The binder covers a surface of a DUF3127 domain-containing protein built mostly from β-strands, where aromatic side chains lie among basic and acidic ones, bordered by a polar loop and a short stretch of helix. The structures and outcomes described here reflect how a predictive model saw the interface, and none was measured at the bench.

Target sequence: MDNEIKIKGTVAVLCPLRQGRSKSTGALWQSQVFVLDTGGRFPCKVPIKLFGEAVEKFPLRLGQEVTAYIDLDGREYNGVWYSEIKAWKIEYSTGAAQA

Starting nanobody (VHH), the first working design: QVQLQESGGGLVQAGGSLRLSCAASGRVIYISAMGWFRQAPGKEREFVATVNILGGEIVYADFVKGRFTLSRDNAKNMVYLQMNSLKPEDTAVYYCGAEEYTDNDDLPPEFEYWGQGTQVTVSS

Structure prediction before any mutation:
């Protein structure tokens, strides 16, 4: 069953780009966290991560209203579970220019 | 989140050629590297070749020595391994693998997604 998760909100924070290389393969990576404010009566601030080419494919500006299509995922290492919210698609409410 | 499907294996005489294909589907935007590994009976899975998605850098195992060529079709999320001058010691199950991006230094990078494998048999 296809179970798409999406969150609509306003970009409240746009964190700096992070870059590096994989220690196992030398593959370049980059990531950027943005924080959506969901608004409404009980607003949440949701930090969401873009990886690799997604950083350039989905440009964001502060104050922009978007719908982020996300995956909730995790990985275990040495008894510790690491989780993250990452986006694979962004829809812009006002037809914002694409990169 | 990512599915990998190999094809192109088979039986070939020494000195011959085969071309392996791997198609990636699903959340392919998360993939940082794709490539090929192989496992002969009674041996550990060993690295053959990978391509880094960002930047396009290709890395080969030393035993390849120019006999295999990795290529990528970004539009189709396809990776190909052209295997030439095949030797009986190349006989193995060949697996397509994919690594996801990570920016967490506490997590060791590793290939998380694997295909079912395709048999390559090189007769003498």
């Amino acid at each position: 069953m296809d179970n798409e998760i999406k969150i609509k909100g306003t970009v409240a924070v746009l964190c700096p780009l992070r870059q590096g290389r994989s220690k196992s393969t030398g593959a370049l990576w980059q990531s950027q966290v943005f924080v959506l404010d969901t608004g409404g009566r009980f607003p949440c601030k949701v930090p969401i991560k873009l990886f690799g080419e997604a950083v350039e494919k989905f440009p964001l500006r502060l104050g922009q209203e978007v719908t982020a299509y996300i995956d909730l995922d995790g990985r275990e290492y040495n008894g510790v579970w690491y989780s993250e919210i990452k986006a694979w698609k962004i829809e812009y409410s006002t037809g914002a220019a694409q990169a | 989140q990512v599915q990998l499907q190999e094809s192109g294996g088979g039986l070939v005489q020494a000195g011959g050629s085969l071309r392996l294909s791997c198609a990636a589907s699903g959340r392919v935007i998360y993939i940082s590297a794709m490539g090929w590994f192989r496992q002969a009976p009674g041996k550990e899975r060993e690295f053959v070749a990978t391509v880094n998605i960002l930047g396009g850098e290709i890395v080969y195992a030393d035993f390849v020595k120019g006999r295999f060529t990795l290529s990528r079709d970004n539009a189709k999320n396809m990776v190909y391994l052209q295997m030439n001058s095949l030797k009986p010691e190349d006989t193995a199950v060949y697996y397509c693998g994919a690594e996801e991006y990570t920016d967490n230094d506490d997590l060791p990078p590793e290939f998380e997604y694997w295909g079912q494998g395709t048999q390559v048999t090189v007769s003498s």

Numbering runs sequentially along each chain rather than by an antibody scheme.

## Variant 1: positions 101 and 103

Tyr101Gly/Asp103Phe, in CDR3, brought a large predicted loss. The binder's Tyr101 had rested against target Trp29, Phe51 and Gly52, while its Asp103 made salt bridges to target Arg18 and Lys49 and a hydrogen bond to Ser31. The variant could not be placed reliably, and losing either the ring or the charge might have been responsible.

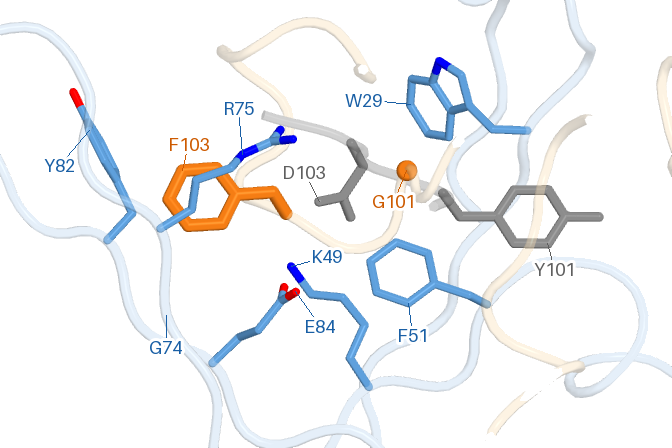
Tyr101Gly/Asp103Phe laid onto the earlier pose near target Trp29, Lys49 and Phe51, with old side chains gray, new ones orange and target residues blue. The close-ups each come from a single predicted structure, whose polar contacts are dashed; the text goes by what most predictions agree on, which may be fewer bonds.

## Variant 2: positions 30 and 102

Tyr30Phe/Thr102Asn, spanning CDR1 and CDR3, was predicted to boost binding and became the working design. Phe30 kept the ring's contacts with target Asp71, Lys86, Ala87 and Trp88 but gave up the tyrosine's hydrogen bonds, suggesting these were dispensable. Asn102, like threonine, only grazed the target. The contacts did not explain the gain.

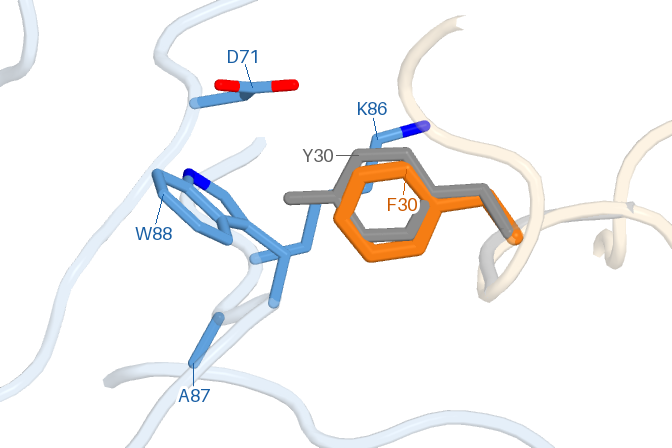
Tyr30Phe beside target Asp71, Lys86, Ala87 and Trp88.

## Variant 3: positions 27 and 110

Arg27Asn/Glu110Phe gave a predicted loss. In CDR1, Arg27 had paired with target Asp71 and leaned on Trp88, whereas asparagine scarcely reached Asp71. In CDR3, Glu110 had paired with target Arg75, whereas phenylalanine found no lasting partner. Each edit removed a salt bridge, so either could have been costly.

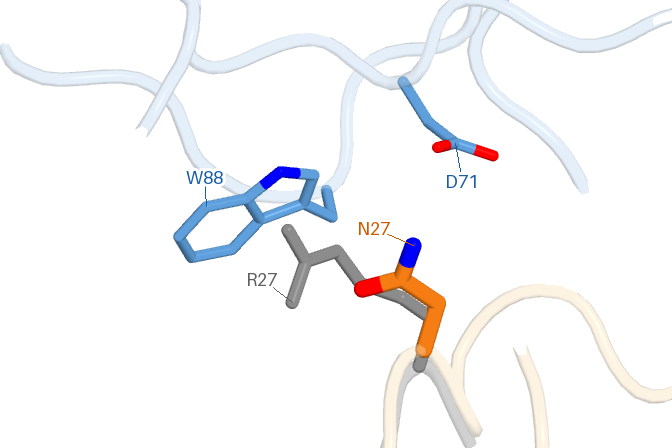
Arg27Asn beside target Asp71 and Trp88.

## Variant 4: position 102

Asn102Tyr was predicted to diminish binding. The larger side chain extended toward target Tyr82 and Glu84 without settling against them, and the binder's Asp106 lost its contact with Tyr82. The ring may have disturbed its neighbours while adding little itself.

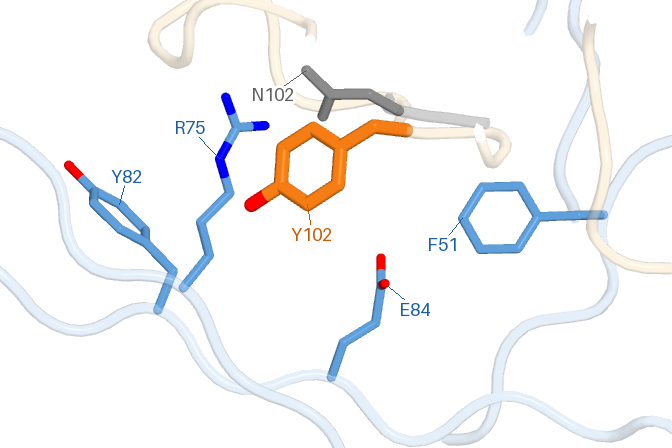
Asn102Tyr among target Phe51, Arg75, Tyr82 and Glu84.

## Variant 5: position 103

A large predicted loss followed Asp103Glu, which left no dependable model of the complex. Aspartate had nestled against target Trp29 and Phe51 while engaging Arg18, Lys49 and Ser31. Glutamate keeps the charge and adds only a methylene, so this site probably selects for length.

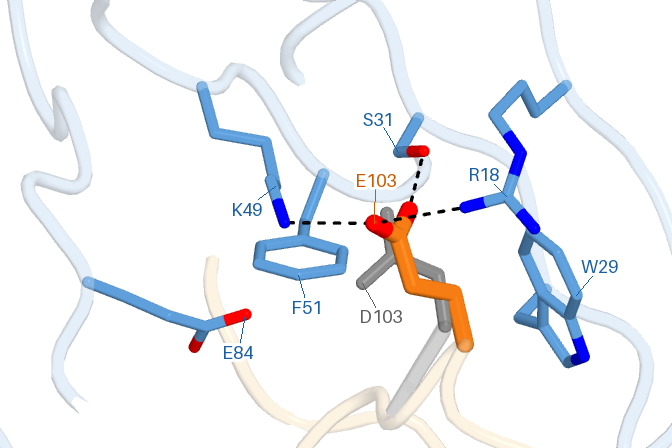
Asp103Glu among target Arg18, Trp29, Ser31, Lys49 and Phe51.

## Variant 6: positions 55 and 109

Gly55Asp/Pro109Asp produced a predicted gain, and both edits joined the working design. In CDR2, where glycine had made no persistent contact, Asp55 took over the salt bridge to target Arg21 from binder Glu57. In CDR3, Asp109 kept proline's contacts with target Lys23 and Ser24, reached Ser22 and hydrogen-bonded to the Lys23 backbone. Elsewhere, the binder's Asn102 gained a backbone hydrogen bond to target Trp29. Both acids plausibly suited this basic, polar stretch, though neither was tested alone.

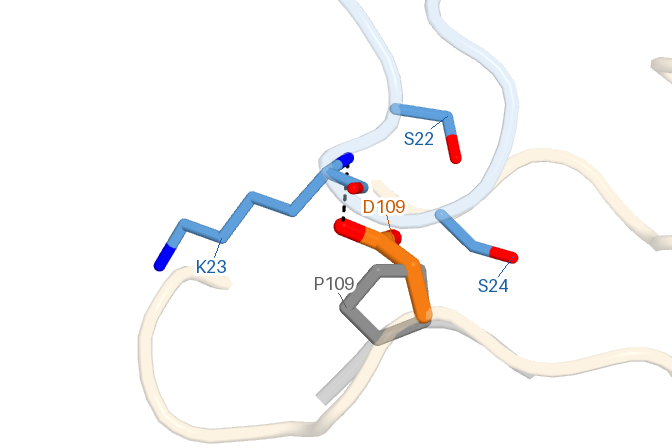
Pro109Asp beside target Ser22, Lys23 and Ser24.

## Variant 7: position 27

Arg27Phe was predicted to diminish binding sharply, and the nanobody's placement became uncertain. A phenyl ring could in principle lie against target Trp88, as arginine had, but it cannot pair with Asp71. The positive charge therefore seemed important.

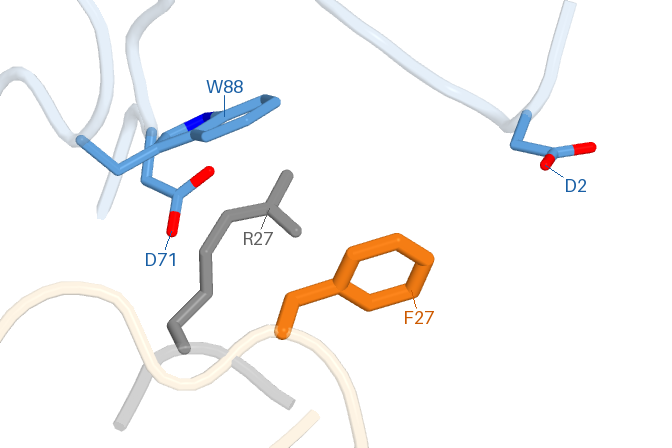
Arg27Phe laid onto the earlier pose near target Asp2, Asp71 and Trp88.

## Variant 8: positions 104 and 109

The CDR3 edits Asn104Trp/Asp109Ser led to a predicted loss. Trp104 settled against target Tyr82, which asparagine had only brushed, while binder Asp106 lost its hold there. Ser109 hydrogen-bonded to target Ser22 and Ser24 but lacked aspartate's close fit and its bond to Lys23. The new contacts apparently failed to repay those surrendered.

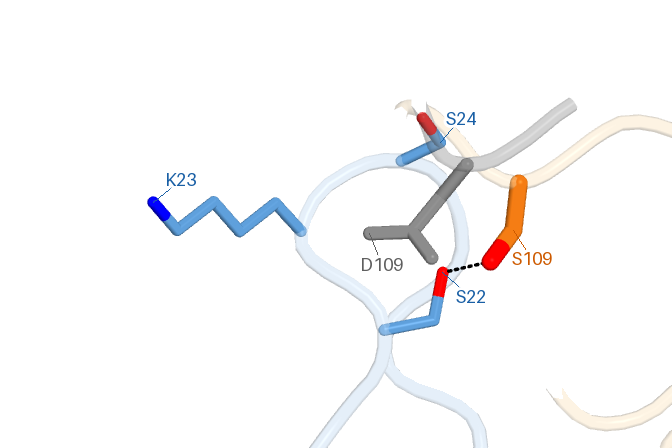
Asp109Ser beside target Ser22, Lys23 and Ser24.

## Variant 9: position 102

Asn102Thr restored the starting residue and registered a predicted loss. The backbone hydrogen bond to target Trp29 disappeared, as did the salt bridge from binder Glu110 to target Arg75. Asparagine may support a loop shape that suits neither β-branched threonine nor bulky tyrosine.

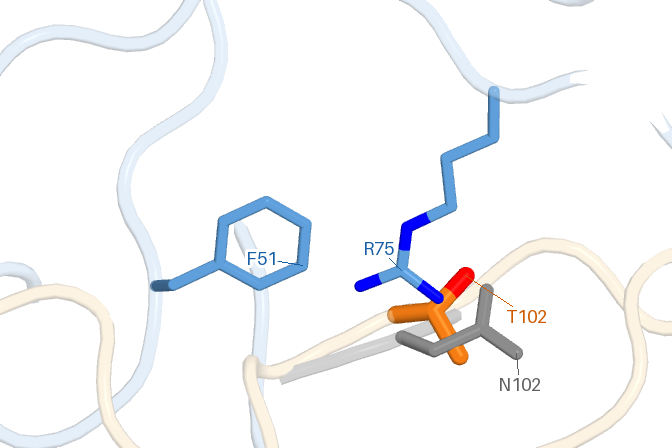
Asn102Thr near target Phe51 and Arg75.

## Variant 10: positions 32 and 54

With Ser32Thr/Leu54Tyr, the predicted loss was large. Thr32 in CDR1 remained peripheral, like serine. In CDR2, Leu54 had fitted against target Leu28, Trp29, Gln30, Gly52 and Glu53; tyrosine added hydrogen bonds to Gln30 and Glu56 but let go of Trp29. Contacts also shifted along binder residues 101 to 103, hinting that added bulk had unsettled CDR3.

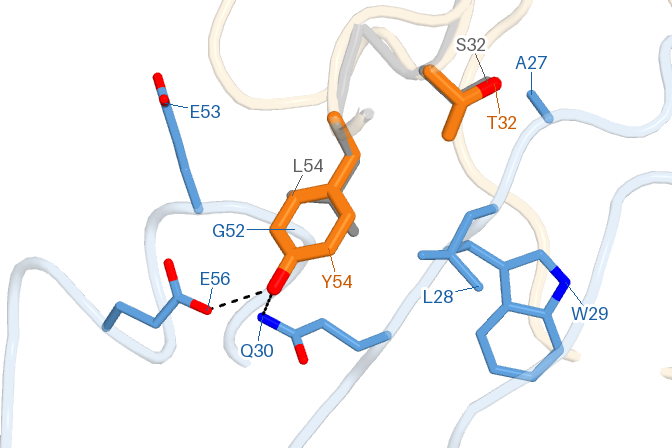
Ser32Thr/Leu54Tyr near target Ala27, Leu28, Trp29, Gln30 and Glu56.

## Variant 11: position 103

Asn-sized aspartate gave way to a longer amide in Asp103Gln, which was predicted to diminish binding severely. No trustworthy pose emerged. Glutamine shares glutamate's extra length and also forfeits the salt bridges to target Arg18 and Lys49, consistent with a site that prefers a short acid.

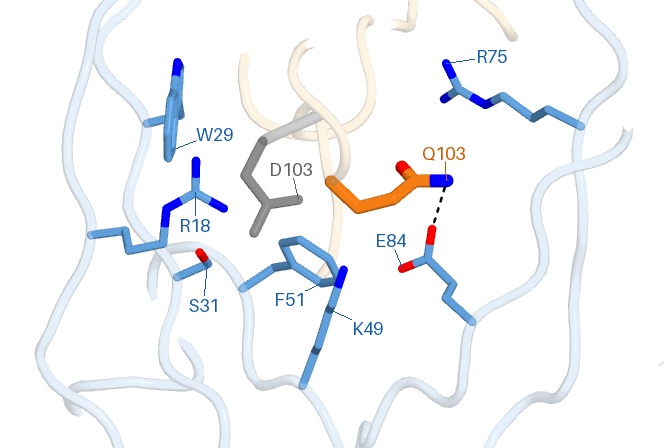
Asp103Gln among target Arg18, Trp29, Ser31, Lys49 and Phe51.

## Variant 12: position 52

Asn52Ser, in CDR2, yielded a predicted gain and entered the working design. Serine kept the contact with target Ala27 and added a hydrogen bond to the Leu28 backbone. The binder's Asp55 now touched Leu28 too, and its Glu57 regained the salt bridge to target Arg21. The smaller side chain probably let the loop sit closer to this strand.

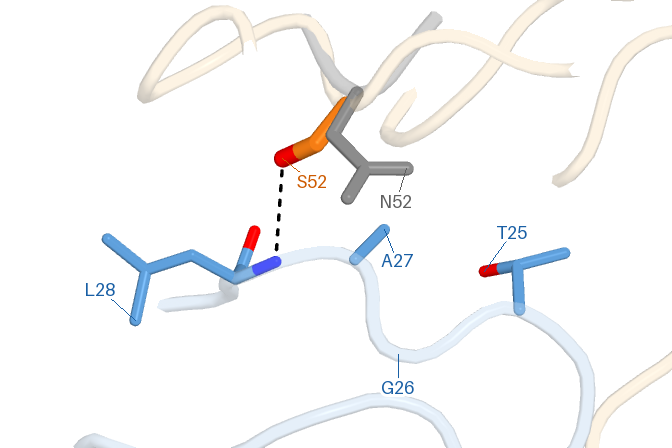
Asn52Ser beside target Thr25, Gly26, Ala27 and Leu28.

## Variant 13: positions 30 and 55

Phe30Asn/Asp55Trp came out as a large predicted loss. Asn30 only skimmed target Asp71 and Lys86, abandoning the ring's contacts with Ala87 and Trp88. Trp55 still touched target Leu28 but lost the salt bridge to Arg21, and binder Ser52 lost its hydrogen bond. The cost could not be assigned to one edit.

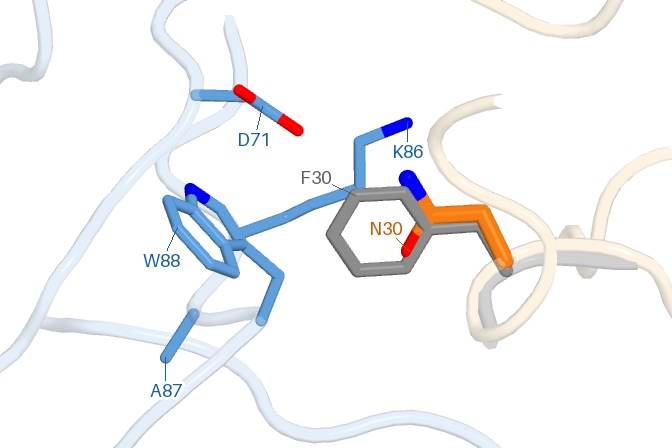
Phe30Asn beside target Asp71, Lys86, Ala87 and Trp88.

## Variant 14: position 105

Asp105Glu left predicted binding essentially unchanged and was not kept. This CDR3 aspartate had merely brushed target Lys23, and glutamate made no consistent contact, so there was probably little to disturb.

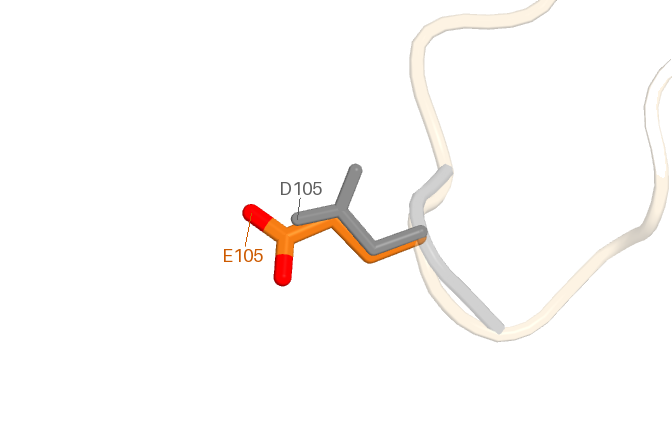
Asp105Glu, with no target residue close enough to be drawn.

## Variant 15: positions 29 and 110

Ile29Phe/Glu110Gly was predicted to be roughly neutral, and the working design stayed as it was. In CDR1, Phe29 lay against target Ala54 and Trp88, as isoleucine had. Gly110 gave up the salt bridge to target Arg75, but binder Glu100 formed one with that arginine, perhaps compensating.

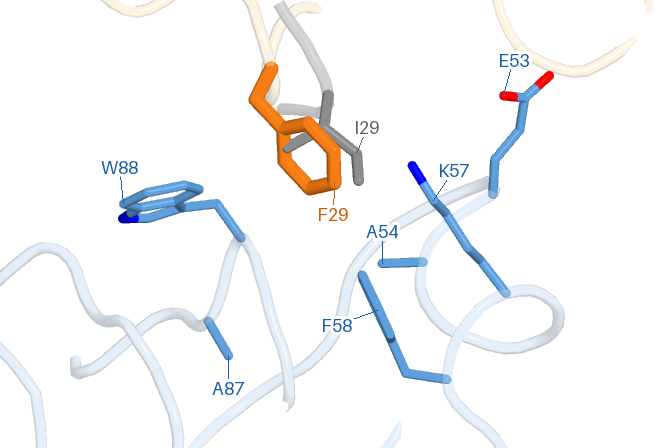
Ile29Phe near target Ala54, Phe58 and Trp88.

## Variant 16: positions 29 and 54

Ile29Phe/Leu54Tyr resulted in a large predicted loss. Phe29 again preserved isoleucine's contacts, while Tyr54 again traded target Trp29 for hydrogen bonds to Gln30 and Glu56. Shared by two large losses, the tyrosine was the likelier cause, although it was never tried alone.

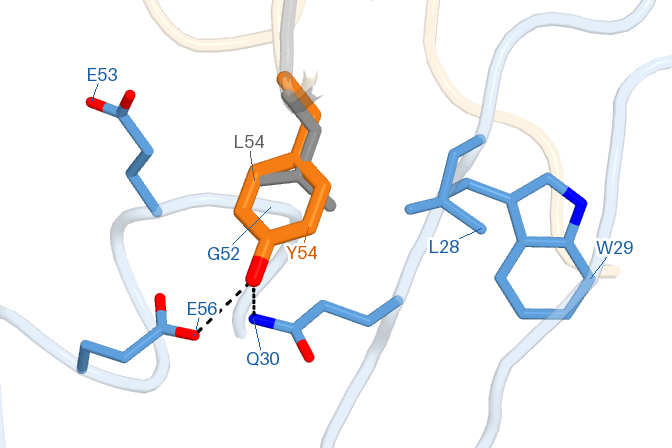
Leu54Tyr among target Leu28, Trp29, Gln30, Glu53 and Glu56.

## The final design

The best design carried Tyr30Phe/Asn52Ser/Gly55Asp/Thr102Asn/Pro109Asp, a large predicted gain over the start, with a confidently modelled interface.

Final sequence: QVQLQESGGGLVQAGGSLRLSCAASGRVIFISAMGWFRQAPGKEREFVATVSILDGEIVYADFVKGRFTLSRDNAKNMVYLQMNSLKPEDTAVYYCGAEEYNDNDDLPDEFEYWGQGTQVTVSS

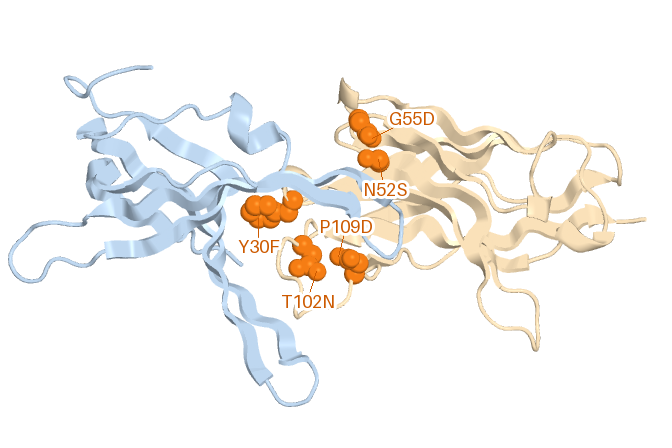
The final complex, with the target pale blue, the binder pale orange and side chains that differ from the start as orange spheres.

## What this target wants

The predictions favored a CDR3 anchored by Asp103, a short acid engaging target Arg18 and Lys49, with the binder's Tyr101 ring against target Trp29 and Phe51. Asparagine was preferred at binder position 102. In CDR1, they favored Arg27 opposite target Asp71, with a hydrophobic residue at 29 and an aromatic ring at 30 against target Trp88. In CDR2, they favored a small hydrogen-bonding serine at 52 and leucine at 54. Acids at 55 and 109, introduced together, suited target Arg21 and the loop around Lys23.

The changes to avoid were lengthening or neutralizing Asp103 and replacing Arg27, and probably also removing the ring at 30 or putting tyrosine at 54. Binder positions 29, 105 and 110 appeared more tolerant. Extra hydrogen bonds brought no predicted gain in variants that gave up close packing at 54 or 109.